Mutating a nanobody against a TRAM domain protein

The target is a TRAM domain-containing protein from the Haloferacaceae, a family of salt-loving archaea, and the sequence may cover just one domain. The site is mostly a face of beta strands and their neighboring loops. The binder is a 117-residue nanobody.

Target sequence: MSAPTANKTEAYRRRKKHDARERLQRAAQYNVVIEEEPCESNSGNAKTPIEQVTTFVIPANFSLYRGQSVRVKIVDVGDSHALALAIAVLD

Starting nanobody: QVQLVESGGGLVQPGGSLRLSCAASRSVSSFLYAGWYRQAPGKERESVASHLRNGGAYYADSVKGRFTISRDNAKNTVYLQMNSLKPEDTAVYYCTTITLEDVDDSWGQGTQVTVSS

Predicted starting complex, target first:
């Protein structure tokens, strides 16, 4: 039985307000799979979730495409999104 | 290494405006990312505004509509225009950048902004 559900709504509200900052830290690195390749609507950035946070991936000198495995470094964490920099292509 | 120097902080009344400047030792047009962070006493450093090379700008919810980040390539400077300032905006403000040549962050020393009546 889910005994601690009484606090779930309050925790959810607090998490929505601070979600990205608590799930991601600047300078942390992740291996990710690109979900959206760079496009003009993302200012030339790719896009993929990291720890359930919408993350825009700055391609730097790499050609990024959907399905590609990439190592990224978090460079900025906003309220509900993050920015990351591609630092290596893994495949 | 990129050297960054912030300036433009000071004491201002609520509702006032300030423009922070971040002078860079390298061309700001080469920055993949430029950002402003702030840290109030007893709090963690938090993202305020960021500007990507291709023109995307992102803001903390608490400053949207009041703050604007920009670059001036001719003056080799990144700006943060702060309008409608509130006591809650009181903090040391830092600029940071990442370039194509050096993927490690560069940080300035910070400039104090105090909003008080």
């Amino acid at each position: 039985m889910s005994a601690p559900t009484a606090n779930k709504t309050e925790a959810y509200r607090r998490r929505k307000k601070h979600d990205a900052r608590e799930r991601l830290q600047r300078a942390a690195q992740y291996n990710v799979v690109i979900e959206e390749e760079p496009c003009e609507s993302n200012s030339g950035n790719a896009k993929t979730p990291i720890e359930q946070v919408t993350t825009f991936v700055i391609p730097a000198n790499f050609s990024l495409y959907r399905g590609q495995s990439v190592r990224v470094k978090i460079v900025d964490v906003g309220d509900s999104h993050a920015l990351a920099l591609a630092i290596a292509v893994l495949d | 290494q990129v050297q960054l120097v912030e300036s433009g902080g000071g004491l201002v009344q609520p509702g006032g405006s300030l423009r922070l400047s971040c002078a860079a030792s390298r061309s700001v047009s080469s920055f993949l990312y430029a950002g402003w962070y702030r840290q109030a006493p007893g709090k963690e450093r938090e993202s305020v505004a960021s500007h990507l090379r291709n023109g995307g700008a992102y803001y903390a919810d608490s400053v949207k509509g009041r703050f604007t980040i920009s670059r001036d390539n001719a003056k080799n400077t990144v700006y943060l225009q702060m309008n409608s300032l509130k006591p809650e905006d009181t903090a040391v403000y830092y600029c940071t950048t990442i370039t194509l040549e050096d993927v490690d962050d560069s940080w300035g020393q910070g400039t104090q902004v105090t909003v008080s009546s």

Numbering runs sequentially along each chain rather than following an antibody scheme. The target offers nonpolar side chains (F56, I58, V75, L83, L85) alongside charged ones (R26, K73, D76, D79), and the nanobody meets them with all three CDR loops and part of its framework. Every structure and binding outcome here is a computer prediction, not a measurement. Each trial mutates the nanobody and is compared with the parent, the best design so far.

Trial 1. G56A changes a CDR2 glycine that grazes target S43, and L100R a CDR3 leucine resting on target A60. Predicted binding is about the same, so the parent stays. A56 still only grazes S43, while R100 lies against target N61, perhaps trading one peripheral contact for another.

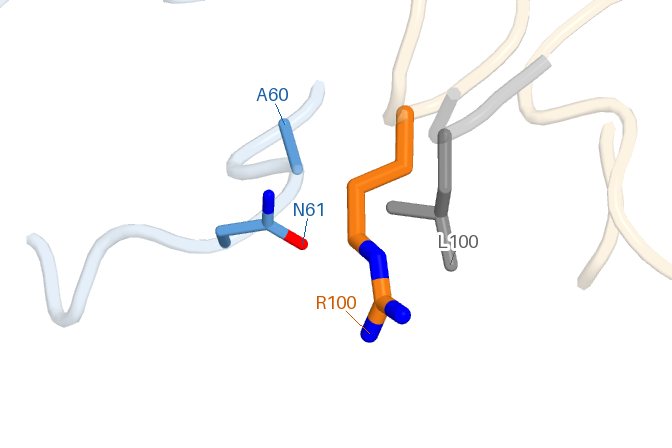
L100R near target A60 and N61, with the old side chain gray, the new one orange and target residues blue. Only one of the repeated predictions is pictured each time, with dashes for its possible hydrogen bonds; the text goes by what most predictions agree on, which may be fewer bonds.

Trial 2. L32I and Y33F alter CDR1, where L32 touches target A60 and L85, and Y33 covers target V75, D76 and L83. The prediction is essentially unchanged, and neither is kept. I32 retains L85, and F33 retains all three partners, suggesting that the ring does most of the tyrosine's work.

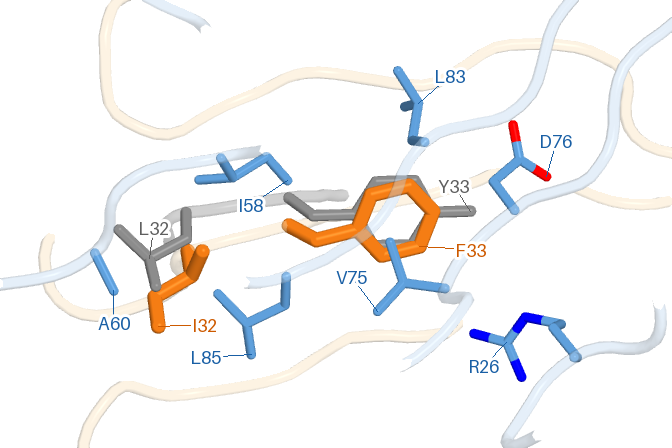
Y33F and L32I among target A60, V75, D76, L83 and L85.

Trial 3. Y33H replaces the ring over target V75, D76 and L83, and L100F the leucine on target A60. This variant is predicted to bind more weakly and is dropped. No reliable pose emerges, so contacts cannot explain the loss, although histidine may be too polar for the valine and leucine beneath it.

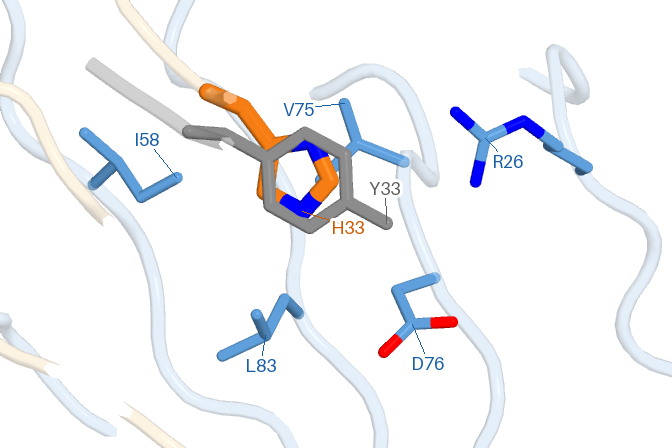
Y33H with target V75, D76 and L83.

Trial 4. L32V shortens the side chain on target A60 and L85, and G56A adds a methyl beside target S43. The pair is predicted to bind more tightly and becomes the parent. V32 now meets target I58, A56 still skims S43, and nanobody E46 comes near the like-charged target D79. A smaller residue 32 may let CDR1 settle better, but neither mutation is tested alone.

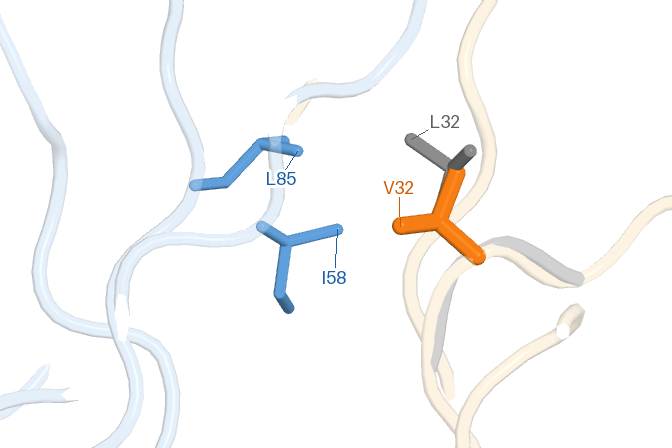
L32V near target I58 and L85, with the old nanobody laid onto the new pose.

Trial 5. Y33F removes a hydroxyl from the ring on target V75, D76 and L83; in this parent the tyrosine also hydrogen-bonds to D76. L100Q replaces a leucine that only brushes target A60 and N61. Predicted binding hardly moves, and the parent stands. F33 keeps the packing without the bond, and Q100 lightly touches target A60, N61 and F62. Again the hydroxyl looks dispensable.

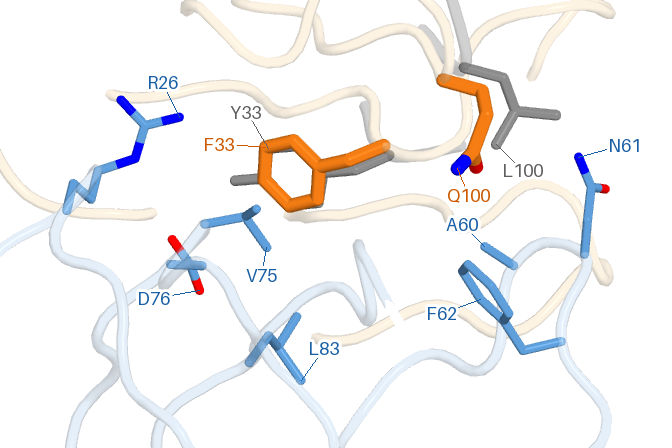
Y33F and L100Q with target A60, N61, V75, D76 and L83.

Trial 6. I98V trims one carbon from a CDR3 residue lying on target V75. The variant is predicted to bind far more tightly, and it is the new parent. V98 lies on V75 too, so the contacts do not explain so large a gain. Possibly the shorter branch lets the loop sit closer to the sheet.

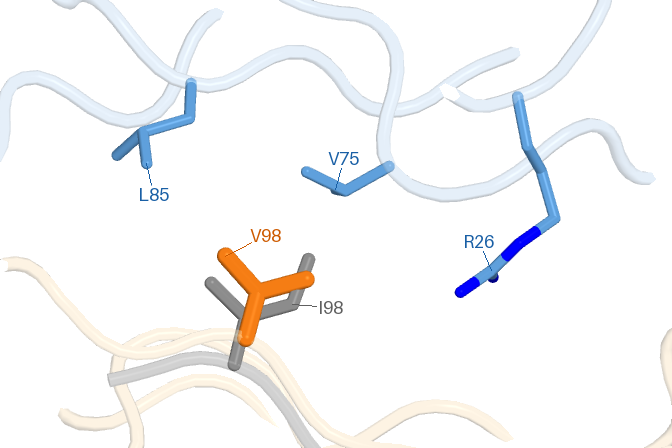
I98V beside target R26, V75 and L85.

Trial 7. L52M exchanges a CDR2 leucine on target I58 for a longer, unbranched side chain. Much weaker binding is predicted, and leucine stays. M52 touches both I58 and target N45, while a hydrogen bond from nanobody Y33 to target R26 disappears. The spot probably suits leucine's compact shape; reaching an additional residue does not guarantee a better fit.

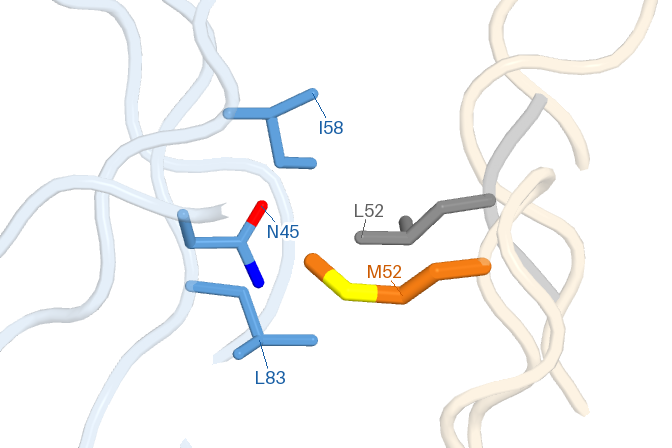
L52M with target N45, I58 and L83.

Trial 8. Y58L removes a CDR2 ring that lies on target F56, H81 and L83 and hydrogen-bonds to target N45. D104S removes a CDR3 salt bridge to target K73. The design is predicted to bind more weakly and is set aside. L58 reaches only L83, S104 scarcely meets K73, and nanobody Y33 and Y37 lose contacts with target R26. Either the reduced packing or the missing charge could be responsible.

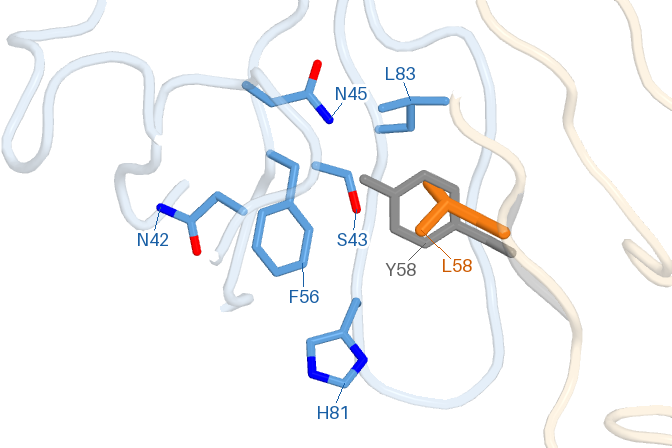
Y58L with target N45, F56, H81 and L83.

Trial 9. S50H replaces a CDR2 serine hydrogen-bonded to target D76. V103W replaces a CDR3 valine that leans on target K73 and bonds to it through the backbone. Predicted binding is far weaker, so both are discarded. There is no trustworthy pose to inspect, but either bulky ring might crowd a space occupied by a small residue.

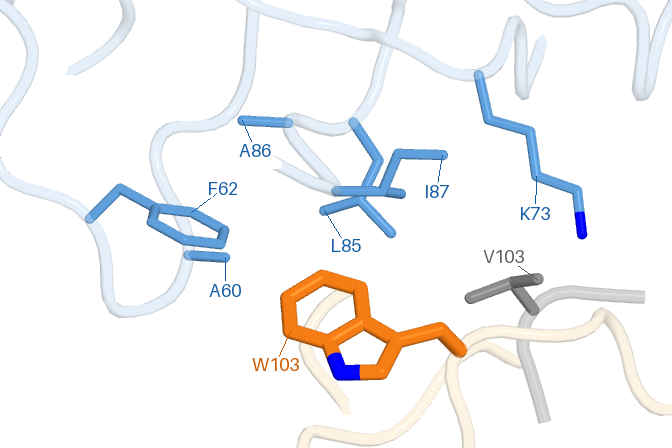
V103W near target K73, L85 and I87.

Trial 10. R53E reverses a CDR2 charge at the fringe of target N61, and L100S replaces a leucine that now sits on target L85. The prediction is for weaker binding, and the parent remains. Neither new residue holds a steady contact. The nanobody also loses its D104 salt bridge to target K73 and its Y33 and Y37 contacts with target R26. Giving up the leucine pairing may loosen CDR3, though the charge reversal could also matter.

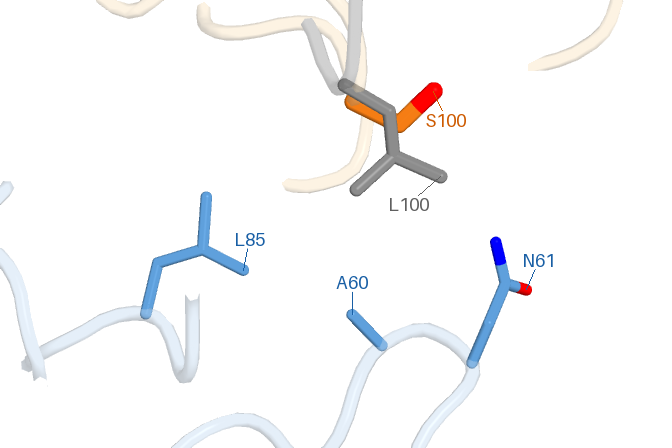
L100S near target A60, N61 and L85.

Trial 11. Y58F removes the hydroxyl bonded to target N45 from the ring on target F56, H81 and L83. D105G removes a CDR3 side chain that lies against target R26 in a salt bridge. Together they are predicted to bind more tightly, and both pass into the parent. F58 keeps the ring's three partners, while G105 hardly touches R26. Nanobody V103 gains packing on target L85 but loses its backbone bond to target K73, and nanobody Y33 and Y37 let go of R26. Glycine may free the loop to improve its nonpolar fit, though the credit cannot be divided.

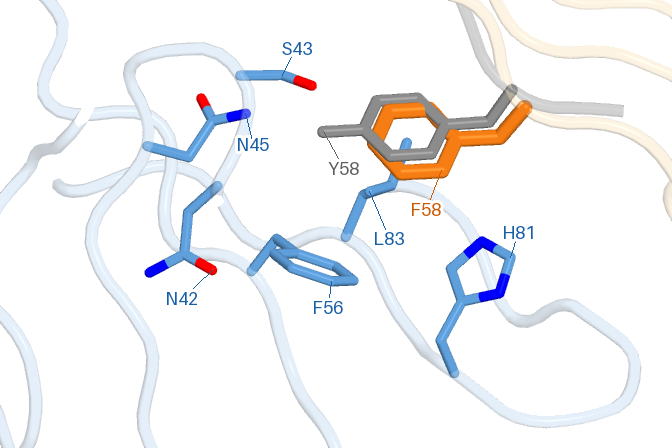
Y58F with target N45, F56, H81 and L83.

Trial 12. N54Y replaces a CDR2 asparagine hydrogen-bonded to the backbone of target S43, and F58Y restores the hydroxyl to the ring on target F56, H81 and L83. The result is predicted to bind more weakly and is not kept. Y54 finds no lasting partner, while Y58 packs as phenylalanine does. The lost backbone bond is a plausible cause, but the hydroxyl may contribute.

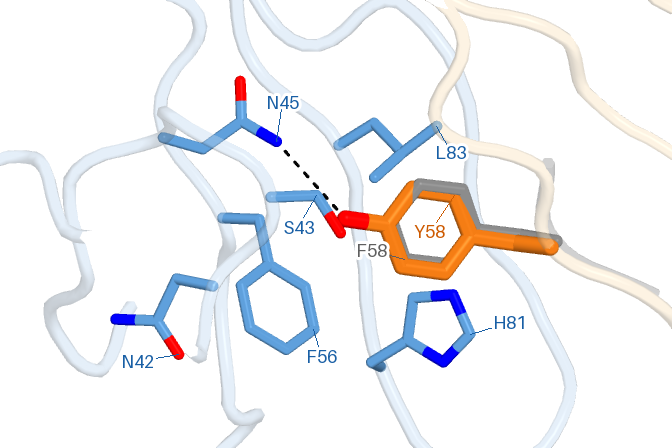
F58Y with target F56, H81 and L83.

Trial 13. Y33R replaces the tyrosine that covers target V75, D76 and L83 and bonds to D76. V98L enlarges the residue on target V75. Predicted binding weakens sharply, and the parent is retained. R33 forms a salt bridge with D76 but abandons V75 and L83 and approaches the positive target R26. L98 still touches V75. Nanobody V103 regains its backbone bond to target K73, but nanobody T96 loses R26 and Y37 stops packing on D76. The salt bridge apparently cannot make up for lost packing, repulsion or extra bulk at 98.

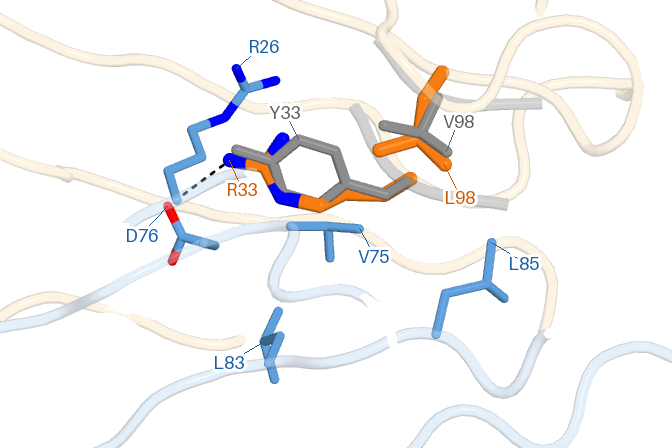
Y33R and V98L with target R26, V75, D76 and L83.

Trial 14. L100R replaces the leucine on target L85, and D104N neutralizes the partner of target K73. This pair is predicted to bind much more weakly and is rejected. R100 merely grazes target N61, and N104 keeps only a hydrogen bond to K73. The lost charge may matter, but so may the leucine: when arginine was tolerated in trial 1, L100 rested on A60 rather than L85.

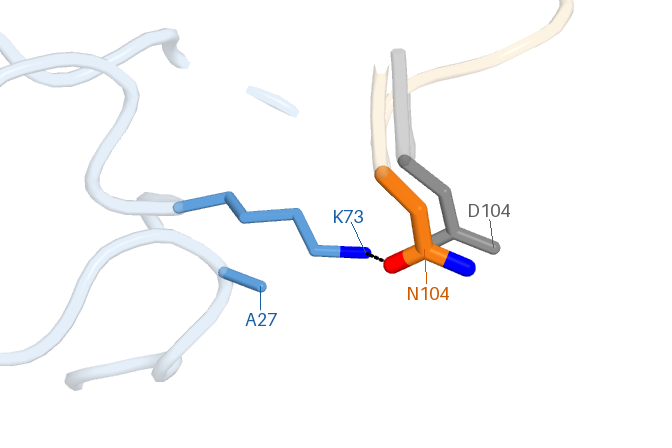
D104N beside target A27 and K73.

Trial 15. N54Y again removes the bond to the target S43 backbone, now with F58H changing the ring on target F56, H81 and L83. Far weaker binding is predicted, so nothing carries forward. Y54 remains unattached. H58 hydrogen-bonds to H81 and touches L83 but leaves F56. Nanobody L52 gains L83, while nanobody S50 loses its bond to target D76. Only position 58 differs from trial 12, so the steeper fall points to histidine, probably too small and polar for this patch.

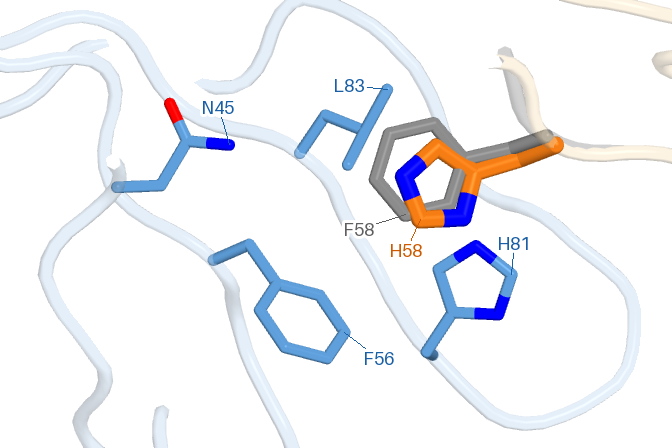
F58H with target F56, H81 and L83.

Trial 16. L52F enlarges the leucine on target I58, and G105E puts an acid where glycine skims target R26. The variant is predicted to bind far more weakly, leaving the parent in place. Its pose is too uncertain to interpret. A poor fit at 52 would agree with trial 7, but losing the flexible glycine could also hurt.

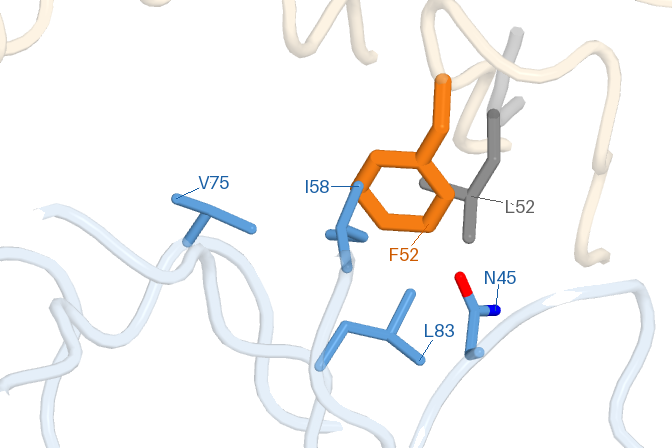
L52F near target N45, I58 and L83.

Trial 17. V32A shrinks a valine now resting on target L85, and A56W enlarges the alanine at the edge of target S43. Predicted binding is weaker, and both are dropped. A32 only brushes target I58, while W56 spreads over target N42, S43 and F56. Nanobody N54 and L100 gain packing on target S43 and A60, respectively. These additions may not repay the loss at L85, or the tryptophan may itself fit awkwardly.

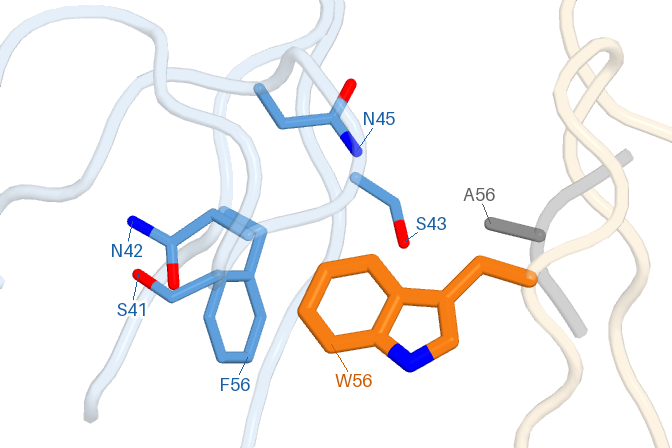
A56W with target N42, S43 and F56.

Trial 18. V103L lengthens the residue on target K73 and L85, and S106V replaces a CDR3 serine just touching target R26. The design is predicted to bind about as tightly as the parent, which stays. L103 keeps K73 and swaps L85 for target I87, and V106 remains marginal. One nonpolar contact seems to substitute for another.

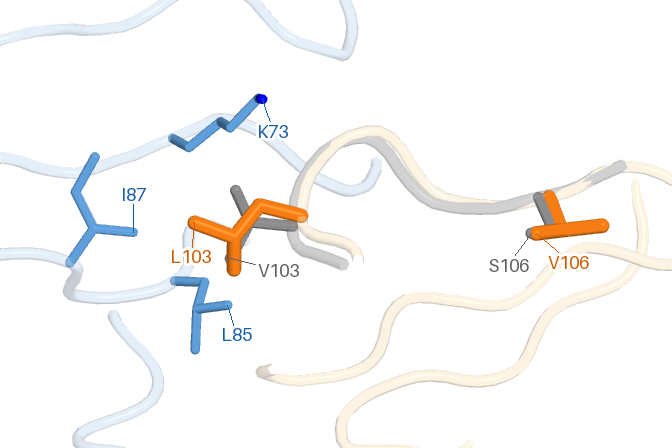
V103L and S106V with target K73, L85 and I87.

The best design is the one from trial 11, carrying L32V, G56A, Y58F, I98V and D105G. It is predicted to bind far more tightly than the starting nanobody, with a confidently modelled interface.

Final nanobody: QVQLVESGGGLVQPGGSLRLSCAASRSVSSFVYAGWYRQAPGKERESVASHLRNGAAFYADSVKGRFTISRDNAKNTVYLQMNSLKPEDTAVYYCTTVTLEDVDGSWGQGTQVTVSS

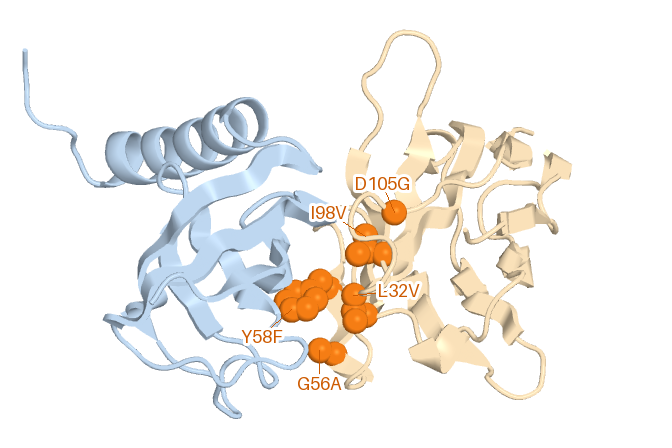
The whole final complex, with the target pale blue, the nanobody pale orange and side chains that differ from the start as orange spheres.

The predictions favor closely fitted nonpolar side chains across this target's sheet. The clearest evidence, from single mutations, is for valine at nanobody position 98 on target V75 and leucine at 52 on target I58. They also favor tyrosine or phenylalanine at 33 over target V75, D76 and L83, and phenylalanine at 58 over target F56, H81 and L83. Nanobody V32, L100 and V103 cover target L85, with leucine tolerated at 103.

Around this packing, the favored design keeps specific polar partners. Nanobody Y33, Y37, S47 and S50 hydrogen-bond to target D76, N54 to the target S43 backbone, and T96 to target R26, which also rests against nanobody W107. Nanobody D104 pairs with target K73, whereas a salt bridge from position 105 appears unnecessary.

The predictions argue against methionine at 52 and histidine at 58. Less certainly, since these changes come in pairs, they discourage histidine or arginine at 33, bulky rings at 50, 52, 54 or 103, alanine at 32, and removing the charge at 104 or the leucine at 100 once it reaches target L85.